# Shaping a nanobody against a ribonuclease P protein

The target is the protein component of ribonuclease P, a tRNA-processing enzyme, from Adlercreutzia. The site spans helices, strands and loops, mixing hydrophobic side chains with charged groups and accessible backbone.

Target sequence: METIKSNAEISKIFKEGKKSSNKYITVIIFPKNLEELSLNADFEHGLNGRVAFIAGRKNGNACWRNRAKRRLRELTKQFNGPWSGYDVLLVAKHSLTEANYSKVSSTIKNTLQELGLVEPGAE

Starting nanobody: QVQLVESGGGLVQPGGSLRLSCAASRSISRSYIVGWYRQAPGKERESVASHIHDDMTRYADSVKGRFTISRDNAKNTVYLQMNSLKPEDTAVYYCTTYSPVKSEFSWGQGTQVTVSS

Here is the predicted structure of the unmutated complex.
């Protein structure tokens, strides 16, 4: 799973990305810059999706942060992330670790559908 | 693969306007990344404008305030309104789309824009 490693890139996505929230997470999407892609090179390689899992210290201790990130990773896998063409931040709220996985999963699916990262049917 | 057909190019004098259209063969979801690129003779393709989701747009610095990208999902069409055209805007303009869910990247054939007195 490819991750966003630069604090500068993460900050840009927080500032400029499209956000959608529920009681468990905030999802922030940022389309990759097509200008940065070489049209003479493997464009699929340059359009690979990346994720960052954000669990702030204000929402819990290190134990909570580790559990939150693990759950975000599991959810990302379930919904076929990372999502090609996008950098995505998944920002945990405290309640993410407190609810049943099934409830969290169904709520997050709706948020991802709102952002167009999950489709209900064929194109 | 979405097929894209550009139209609306032509010869125009400096200061003039053109509206480029890009007709898509299928519905374009709001999650598609759509864009206009241009390529002048002897130069690499460069991004001109991109429309990302319903409300995110980007423009090259050289066209900010003069060009506007939009899309009409009911007509499966993407537009580039070009105002205050300059000779340096002369290029072949390409429409592009990328579907993050389908992992499909599409280019049109291009339309020539020539800005000359």
């Amino acid at each position: 799973m490819e991750t966003i490693k630069s604090n500068a890139e993460i900050s840009k996505i927080f500032k400029e990305g499209k956000k959608s929230s529920n009681k468990y997470i905030t999802v922030i999407i940022f389309p990759k810059n097509l200008e940065e892609l070489s049209l003479n090179a493997d464009f699929e390689h340059g359009l690979n999706g990346r994720v960052a899992f954000i669990a702030g210290r204000k929402n819990g201790n290190a134990c909570w942060r580790n559990r939150a990130k693990r759950r975000l990773r599991e959810l990302t896998k379930q919904f076929n992330g990372p999502w090609s063409g996008y950098d995505v931040l998944l920002v945990a709220k405290h309640s993410l670790t407190e609810a049943n996985y099934s409830k969290v999963s169904s709520t997050i699916k709706n948020t991802l559908q709102e952002l167009g990262l999950v489709e209900p049917g064929a194109e | 693969q979405v097929q894209l057909v550009e139209s609306g190019g032509g010869l125009v004098q400096p200061g003039g306007s053109l509206r480029l259209s890009c007709a898509a063969s299928r519905s374009i979801s709001r999650s598609y990344i759509v864009g206009w690129y241009r390529q002048a003779p002897g130069k690499e393709r460069e991004s001109v404008a991109s429309h990302i989701h319903d409300d995110m747009t980007r423009y090259a610095d050289s066209v900010k305030g003069r060009f506007t990208i939009s899309r009409d999902n009911a007509k499966n069409t993407v537009y580039l309104q070009m105002n205050s055209l300059k000779p340096e805007d002369t290029a072949v303009y390409y429409c592009t789309t990328y579907s993050p869910v389908k992992s499909e990247f599409s280019w049109g054939q291009g339309t020539q824009v020539t800005v000359s007195s």

Every structure and outcome here comes from computation, and no binding has been measured. Numbering runs sequentially along each chain rather than following an antibody scheme.

In the starting model, the binder's CDR1 meets target E114, G116 and Y86, while CDR2 covers target K18, P31 and L115. CDR3 reaches target F43, L47, S84, Y86 and E119, and the framework rests against target L34, E35 and L39. Each candidate introduces one or more swaps into the parent sequence, the best binder design so far.

## 1. P100L and S103N

These CDR3 swaps together rank worse and are dropped. In the parent sequence, P100 rests on target Y86 and S103 grazes target S84. The candidate cannot be placed reliably on the target, so the cause stays unresolved.

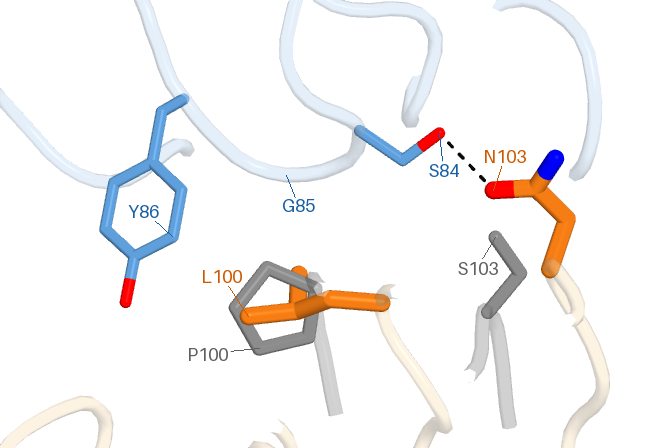
P100L and S103N near target S84, G85 and Y86, with old side chains gray, new ones orange and target residues blue. The close-ups each come from a single predicted structure, whose polar contacts are dashed; the text counts only contacts that most of the models share.

## 2. S99N

This CDR3 swap leaves the ranking about the same and is not kept. Neither serine nor the larger asparagine makes a lasting contact with the target in this setting.

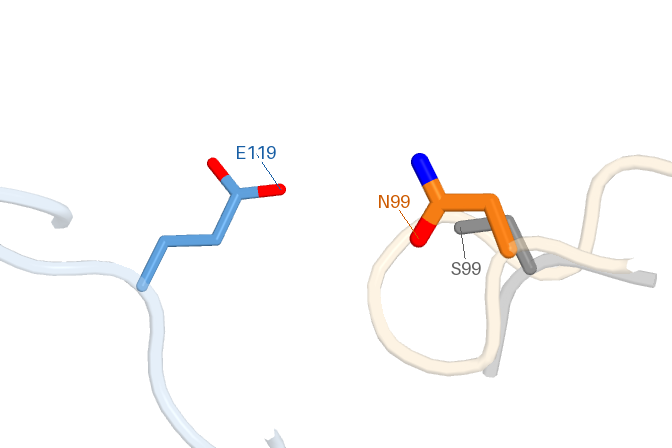
S99N with target E119.

## 3. K102R and F105L

This CDR3 pair is predicted to be harmless, but the parent sequence stays. Beforehand, K102 only brushes target E119, while F105 lies against target F43 and L47. The new binding geometry is too uncertain to show what replaces those contacts.

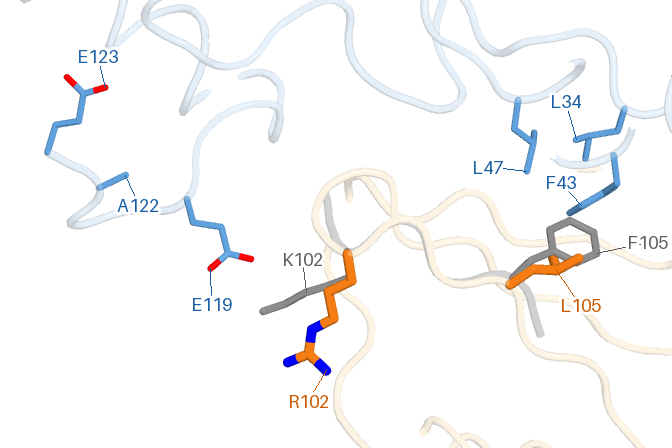
K102R and F105L with target F43, L47 and E119.

## 4. Y98F

The predicted effect of Y98F in CDR3 is neutral, and tyrosine stays. Removing the hydroxyl costs a hydrogen bond to target S84, but the ring still meets target L47 and S84. That bond appears dispensable here.

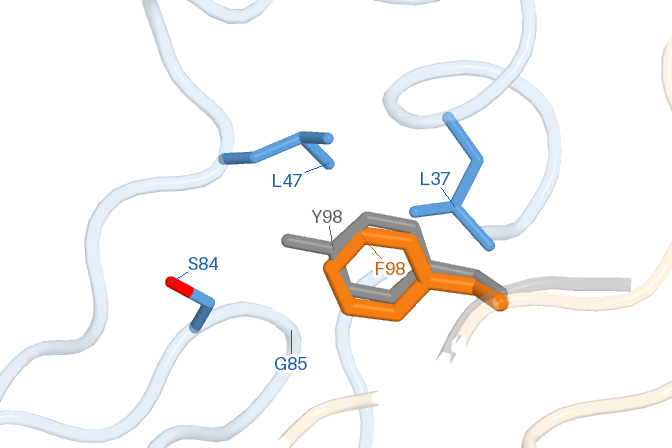
Y98F beside target L47, S84 and G85.

## 5. S31D, Y32W, D55K and P100L

Together these swaps are expected to hurt, and none is kept. In the parent sequence, S31 hydrogen-bonds to target Y86 and G116, Y32 has no stable partner, and D55 forms a salt bridge with target K18. Lysine at 55 could repel that partner, and P100L recurs from candidate 1, but without a dependable model no single swap can be blamed.

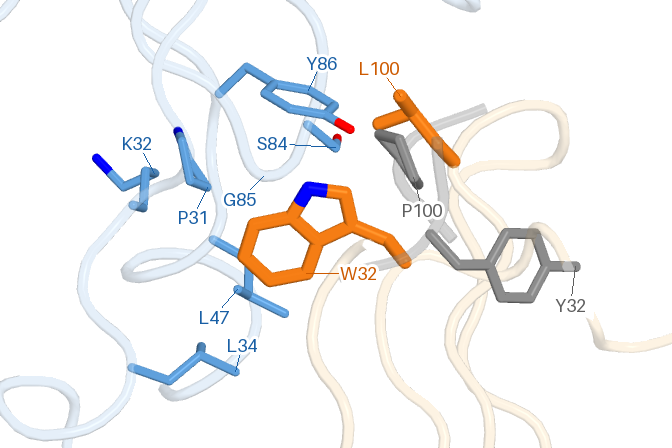
Y32W and P100L with target P31, L34, S84 and Y86.

## 6. I33K and F105E

The pair ranks worse and is discarded. I33 in CDR1 originally touches target P31, L34 and G85, and F105 touches target F43 and L47. Burying charges on these largely nonpolar patches is plausibly costly, although the new arrangement is uncertain.

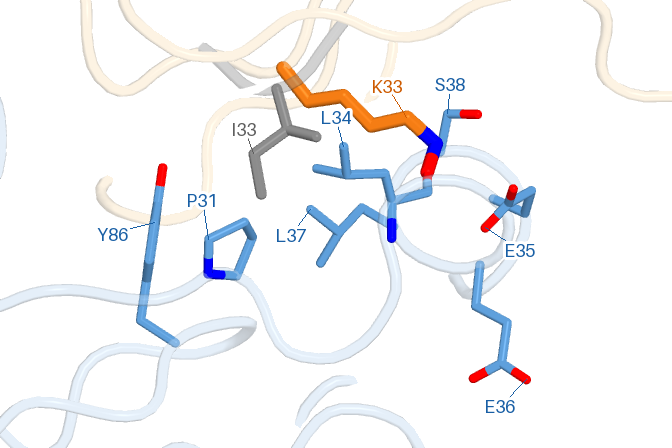
I33K near target P31, L34 and Y86.

## 7. P100V and S103R

This CDR3 pair ranks better and becomes the parent sequence. Valine preserves proline's contact with target Y86. Where serine only grazed target S84, arginine lies against it and hydrogen-bonds to the backbone of target N80 and P82. Binder S31 also trades its earlier hydrogen bonds for one to target E119. Arginine's reach is a plausible explanation, though neither swap is tested alone.

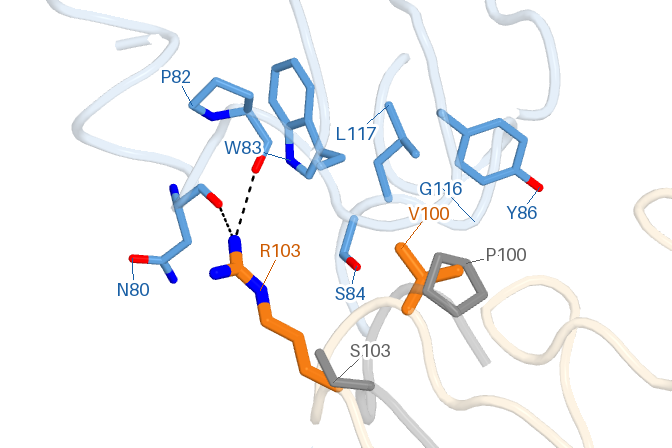
P100V and S103R with target N80, P82, S84 and Y86.

## 8. I52F

I52F in CDR2 is expected to help and is carried forward. Isoleucine contacts target P31 and Y86; phenylalanine keeps both and extends to target L37 and G85, suggesting that the ring fills this surface more completely. The binder shifts, gaining a backbone hydrogen bond from its H53 to target Y86 and losing the salt bridge from its D55 to target K18.

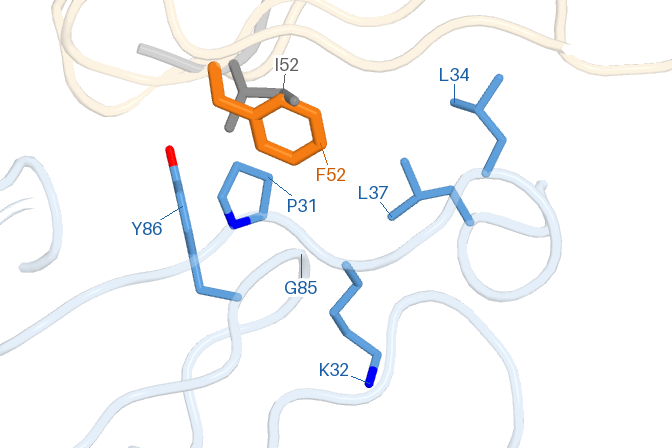
I52F among target P31, L37, G85 and Y86.

## 9. I33V and V101L

The predicted effect is strongly negative, and the parent sequence stands. There, I33 sits against target G85 and Y86, and V101 against target V118 and E119. Both swaps preserve hydrophobicity, so shape may matter, but no trustworthy placement shows what changes.

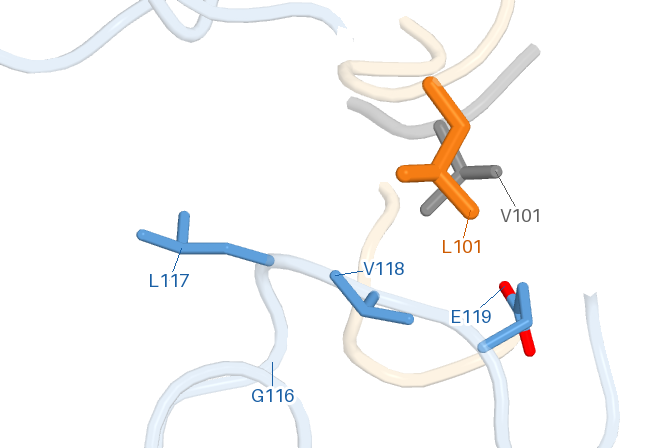
V101L beside target G116, L117, V118 and E119.

## 10. F52I and Y98F

This combination ranks worse and is set aside. Isoleucine gives up target L37 and G85. F98 loses the hydrogen bond to target S84 while adding contact with target L37 and F43. Given candidates 4 and 8, losing the ring at 52 is the likelier cause.

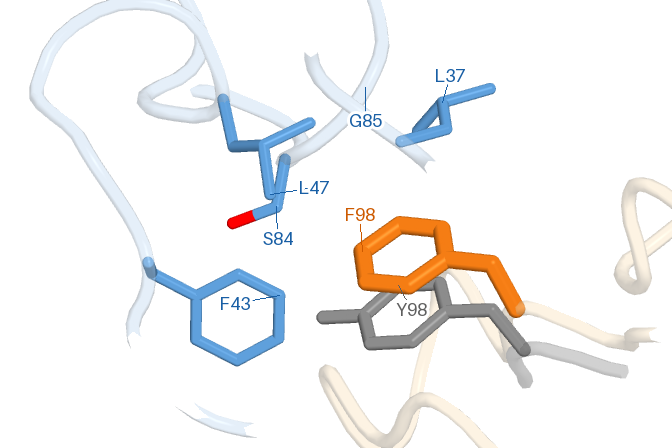
Y98F with target L37, F43 and S84.

## 11. F105Y

F105Y ranks about level with the parent sequence and is not adopted. Tyrosine retains target F43 and L47 but loses target L39, and its hydroxyl finds no hydrogen-bond partner on the target.

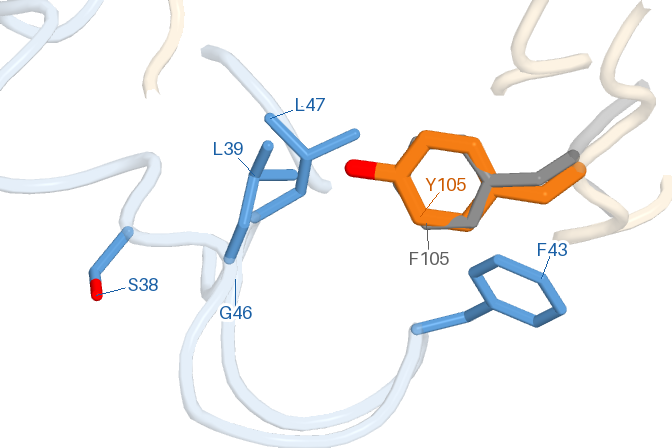
F105Y near target L39, F43 and L47.

## 12. H53Y

This CDR2 swap is predicted to be helpful and is kept. Like histidine, tyrosine leans on target L115 and hydrogen-bonds through its backbone to target Y86. Histidine's contacts with target I29 and E114 are absent from this model, so the contacts do not explain the gain.

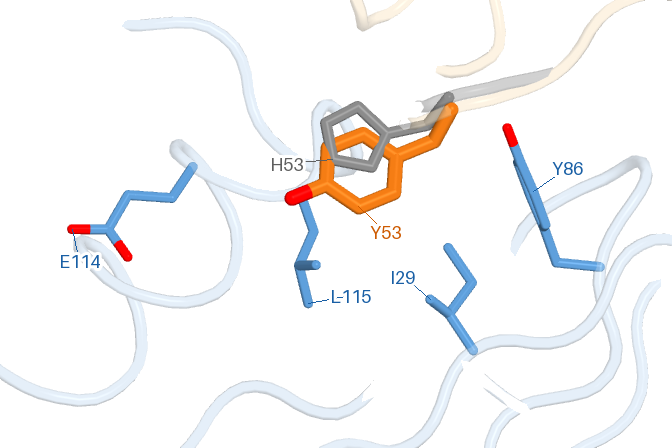
H53Y among target I29, Y86, E114 and L115.

## 13. S29T and F105L

The predicted effect is positive, and both swaps enter the parent sequence. Position 29 in CDR1 goes from skimming target E119 to having no persistent contact. F105 by now only brushes target F43, whereas leucine settles against target L39 and E44. Binder Y98 also gains target F43, and binder W107 gains target L39, suggesting a closer local fit.

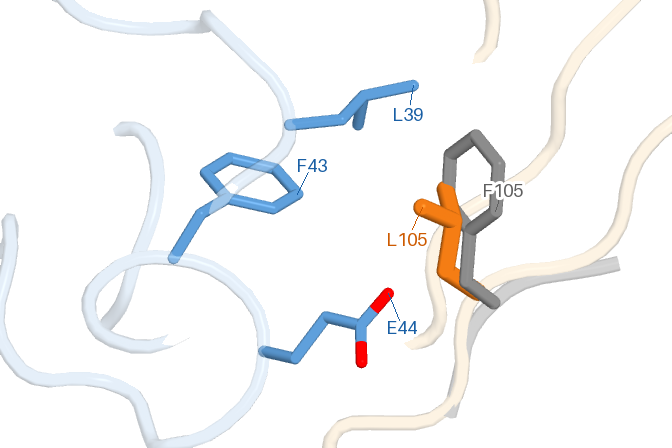
F105L with target L39, F43 and E44.

## 14. S50V, S99N, K102R and E104R

This set ranks better and is carried forward whole. In CDR2, valine nestles against target L34 and L37, which serine scarcely reached. The CDR3 positions previously had no lasting contacts. Now N99 hydrogen-bonds to target E119, R102 forms a salt bridge with it, and R104 just reaches target E44.

Hydrophobic fit and charge complementarity may both contribute. S99N alone was neutral in candidate 2, so any benefit from it probably depends on its surroundings.

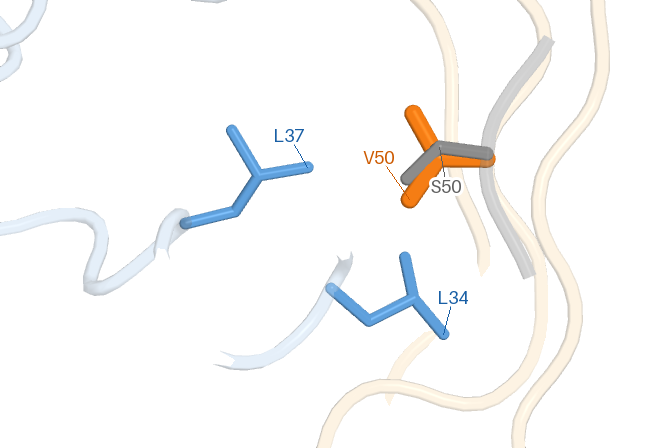
S50V beside target L34 and L37.

## 15. R30K, R58E, Y98N and V100I

The candidate ranks far worse and is rejected. K30 keeps the hydrogen bond to the backbone of target E114, and I100 still meets target Y86. E58, however, loses arginine's hydrogen bonds to the backbone of target P31 and K32. N98 loses tyrosine's packing and hydrogen bonds at target F43 and E44, bonding to target S84 instead. These losses are plausible causes, but their shares cannot be separated.

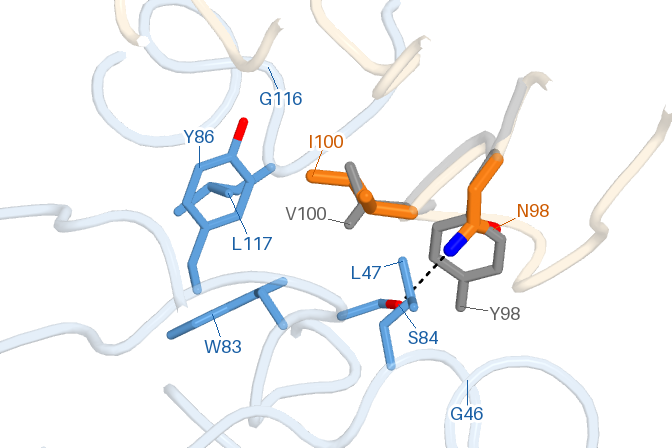
Y98N and V100I with target L47, S84, Y86 and L117.

## 16. T29S

This reversion is predicted to be harmless, and the parent sequence keeps threonine. Either residue makes only glancing contact with target E119. That indifference points to F105L as the likelier source of the gain in candidate 13.

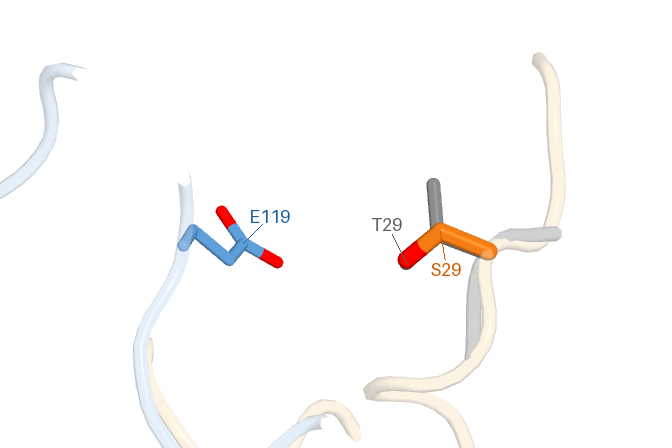
T29S near target E119.

## 17. Y53V and R58D

These CDR2 swaps are predicted to be very harmful and are dropped. In the parent sequence, Y53 now lies across target I29, Y86 and L115, while R58 bonds to the backbone of target P31 and K32. Valine offers less surface, and aspartate cannot donate arginine's hydrogen bonds. This reasoning remains an inference, since the candidate has no reliable docking geometry.

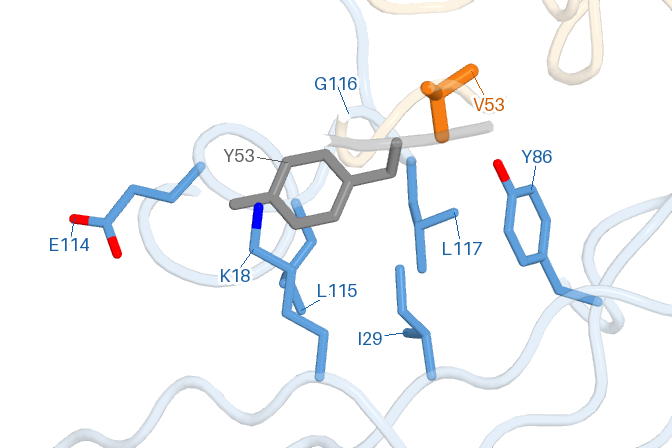
Y53V with target I29, Y86, E114 and L115.

## 18. F52N and Y59D

The pair is expected to hurt greatly, and neither swap is kept. N52 hydrogen-bonds to target Y86 but surrenders the ring's packing against target P31, L37 and Y86. Neighboring binder Y53 also loses target I29 and Y86. Position 59 only skims target L34 before and after, so F52N is the likelier cause.

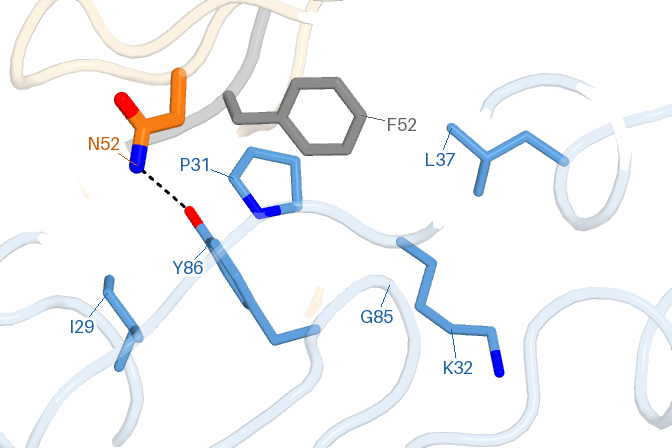
F52N among target I29, P31, L37 and Y86.

## What this target wants from a binder

The best design overall is candidate 14, which ranks far better than the start and has a confidently predicted interface. It carries S29T, S50V, I52F, H53Y, S99N, P100V, K102R, S103R, E104R and F105L.

Final sequence: QVQLVESGGGLVQPGGSLRLSCAASRSITRSYIVGWYRQAPGKERESVAVHFYDDMTRYADSVKGRFTISRDNAKNTVYLQMNSLKPEDTAVYYCTTYNVVRRRLSWGQGTQVTVSS

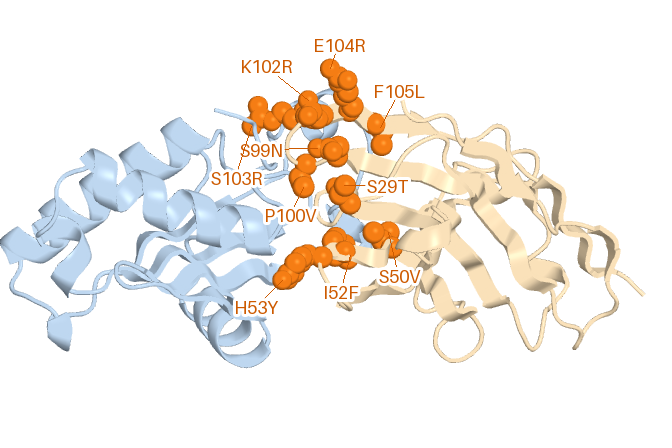
The final complex, with the target pale blue, the binder pale orange and side chains that differ from the start as orange spheres.

The predictions favor an aromatic CDR2 core, with F52 over target P31, L37 and Y86, and Y53 against target I29 and L115. Each is supported by a single swap. Around this core they favor aliphatic side chains, on evidence from combined swaps: I33 and V100 at target Y86, V50 at target L34 and L37, V101 at target V118, and L105 at target L39.

The favored polar groups reach backbone or acidic partners. Binder R30, R58, Y98 and R103 hydrogen-bond to the target's backbone, while N99 and R102 engage target E119. Binder position 29 accepts serine or threonine.

The predictions disfavor combinations that shrink the rings at binder positions 52, 53 or 98, make 58 acidic, or put charges at 33 and 105. Staying hydrophobic is not enough: both candidates with leucine at 100 rank worse, and I33V with V101L ranks far worse, so side-chain shape appears to matter as well.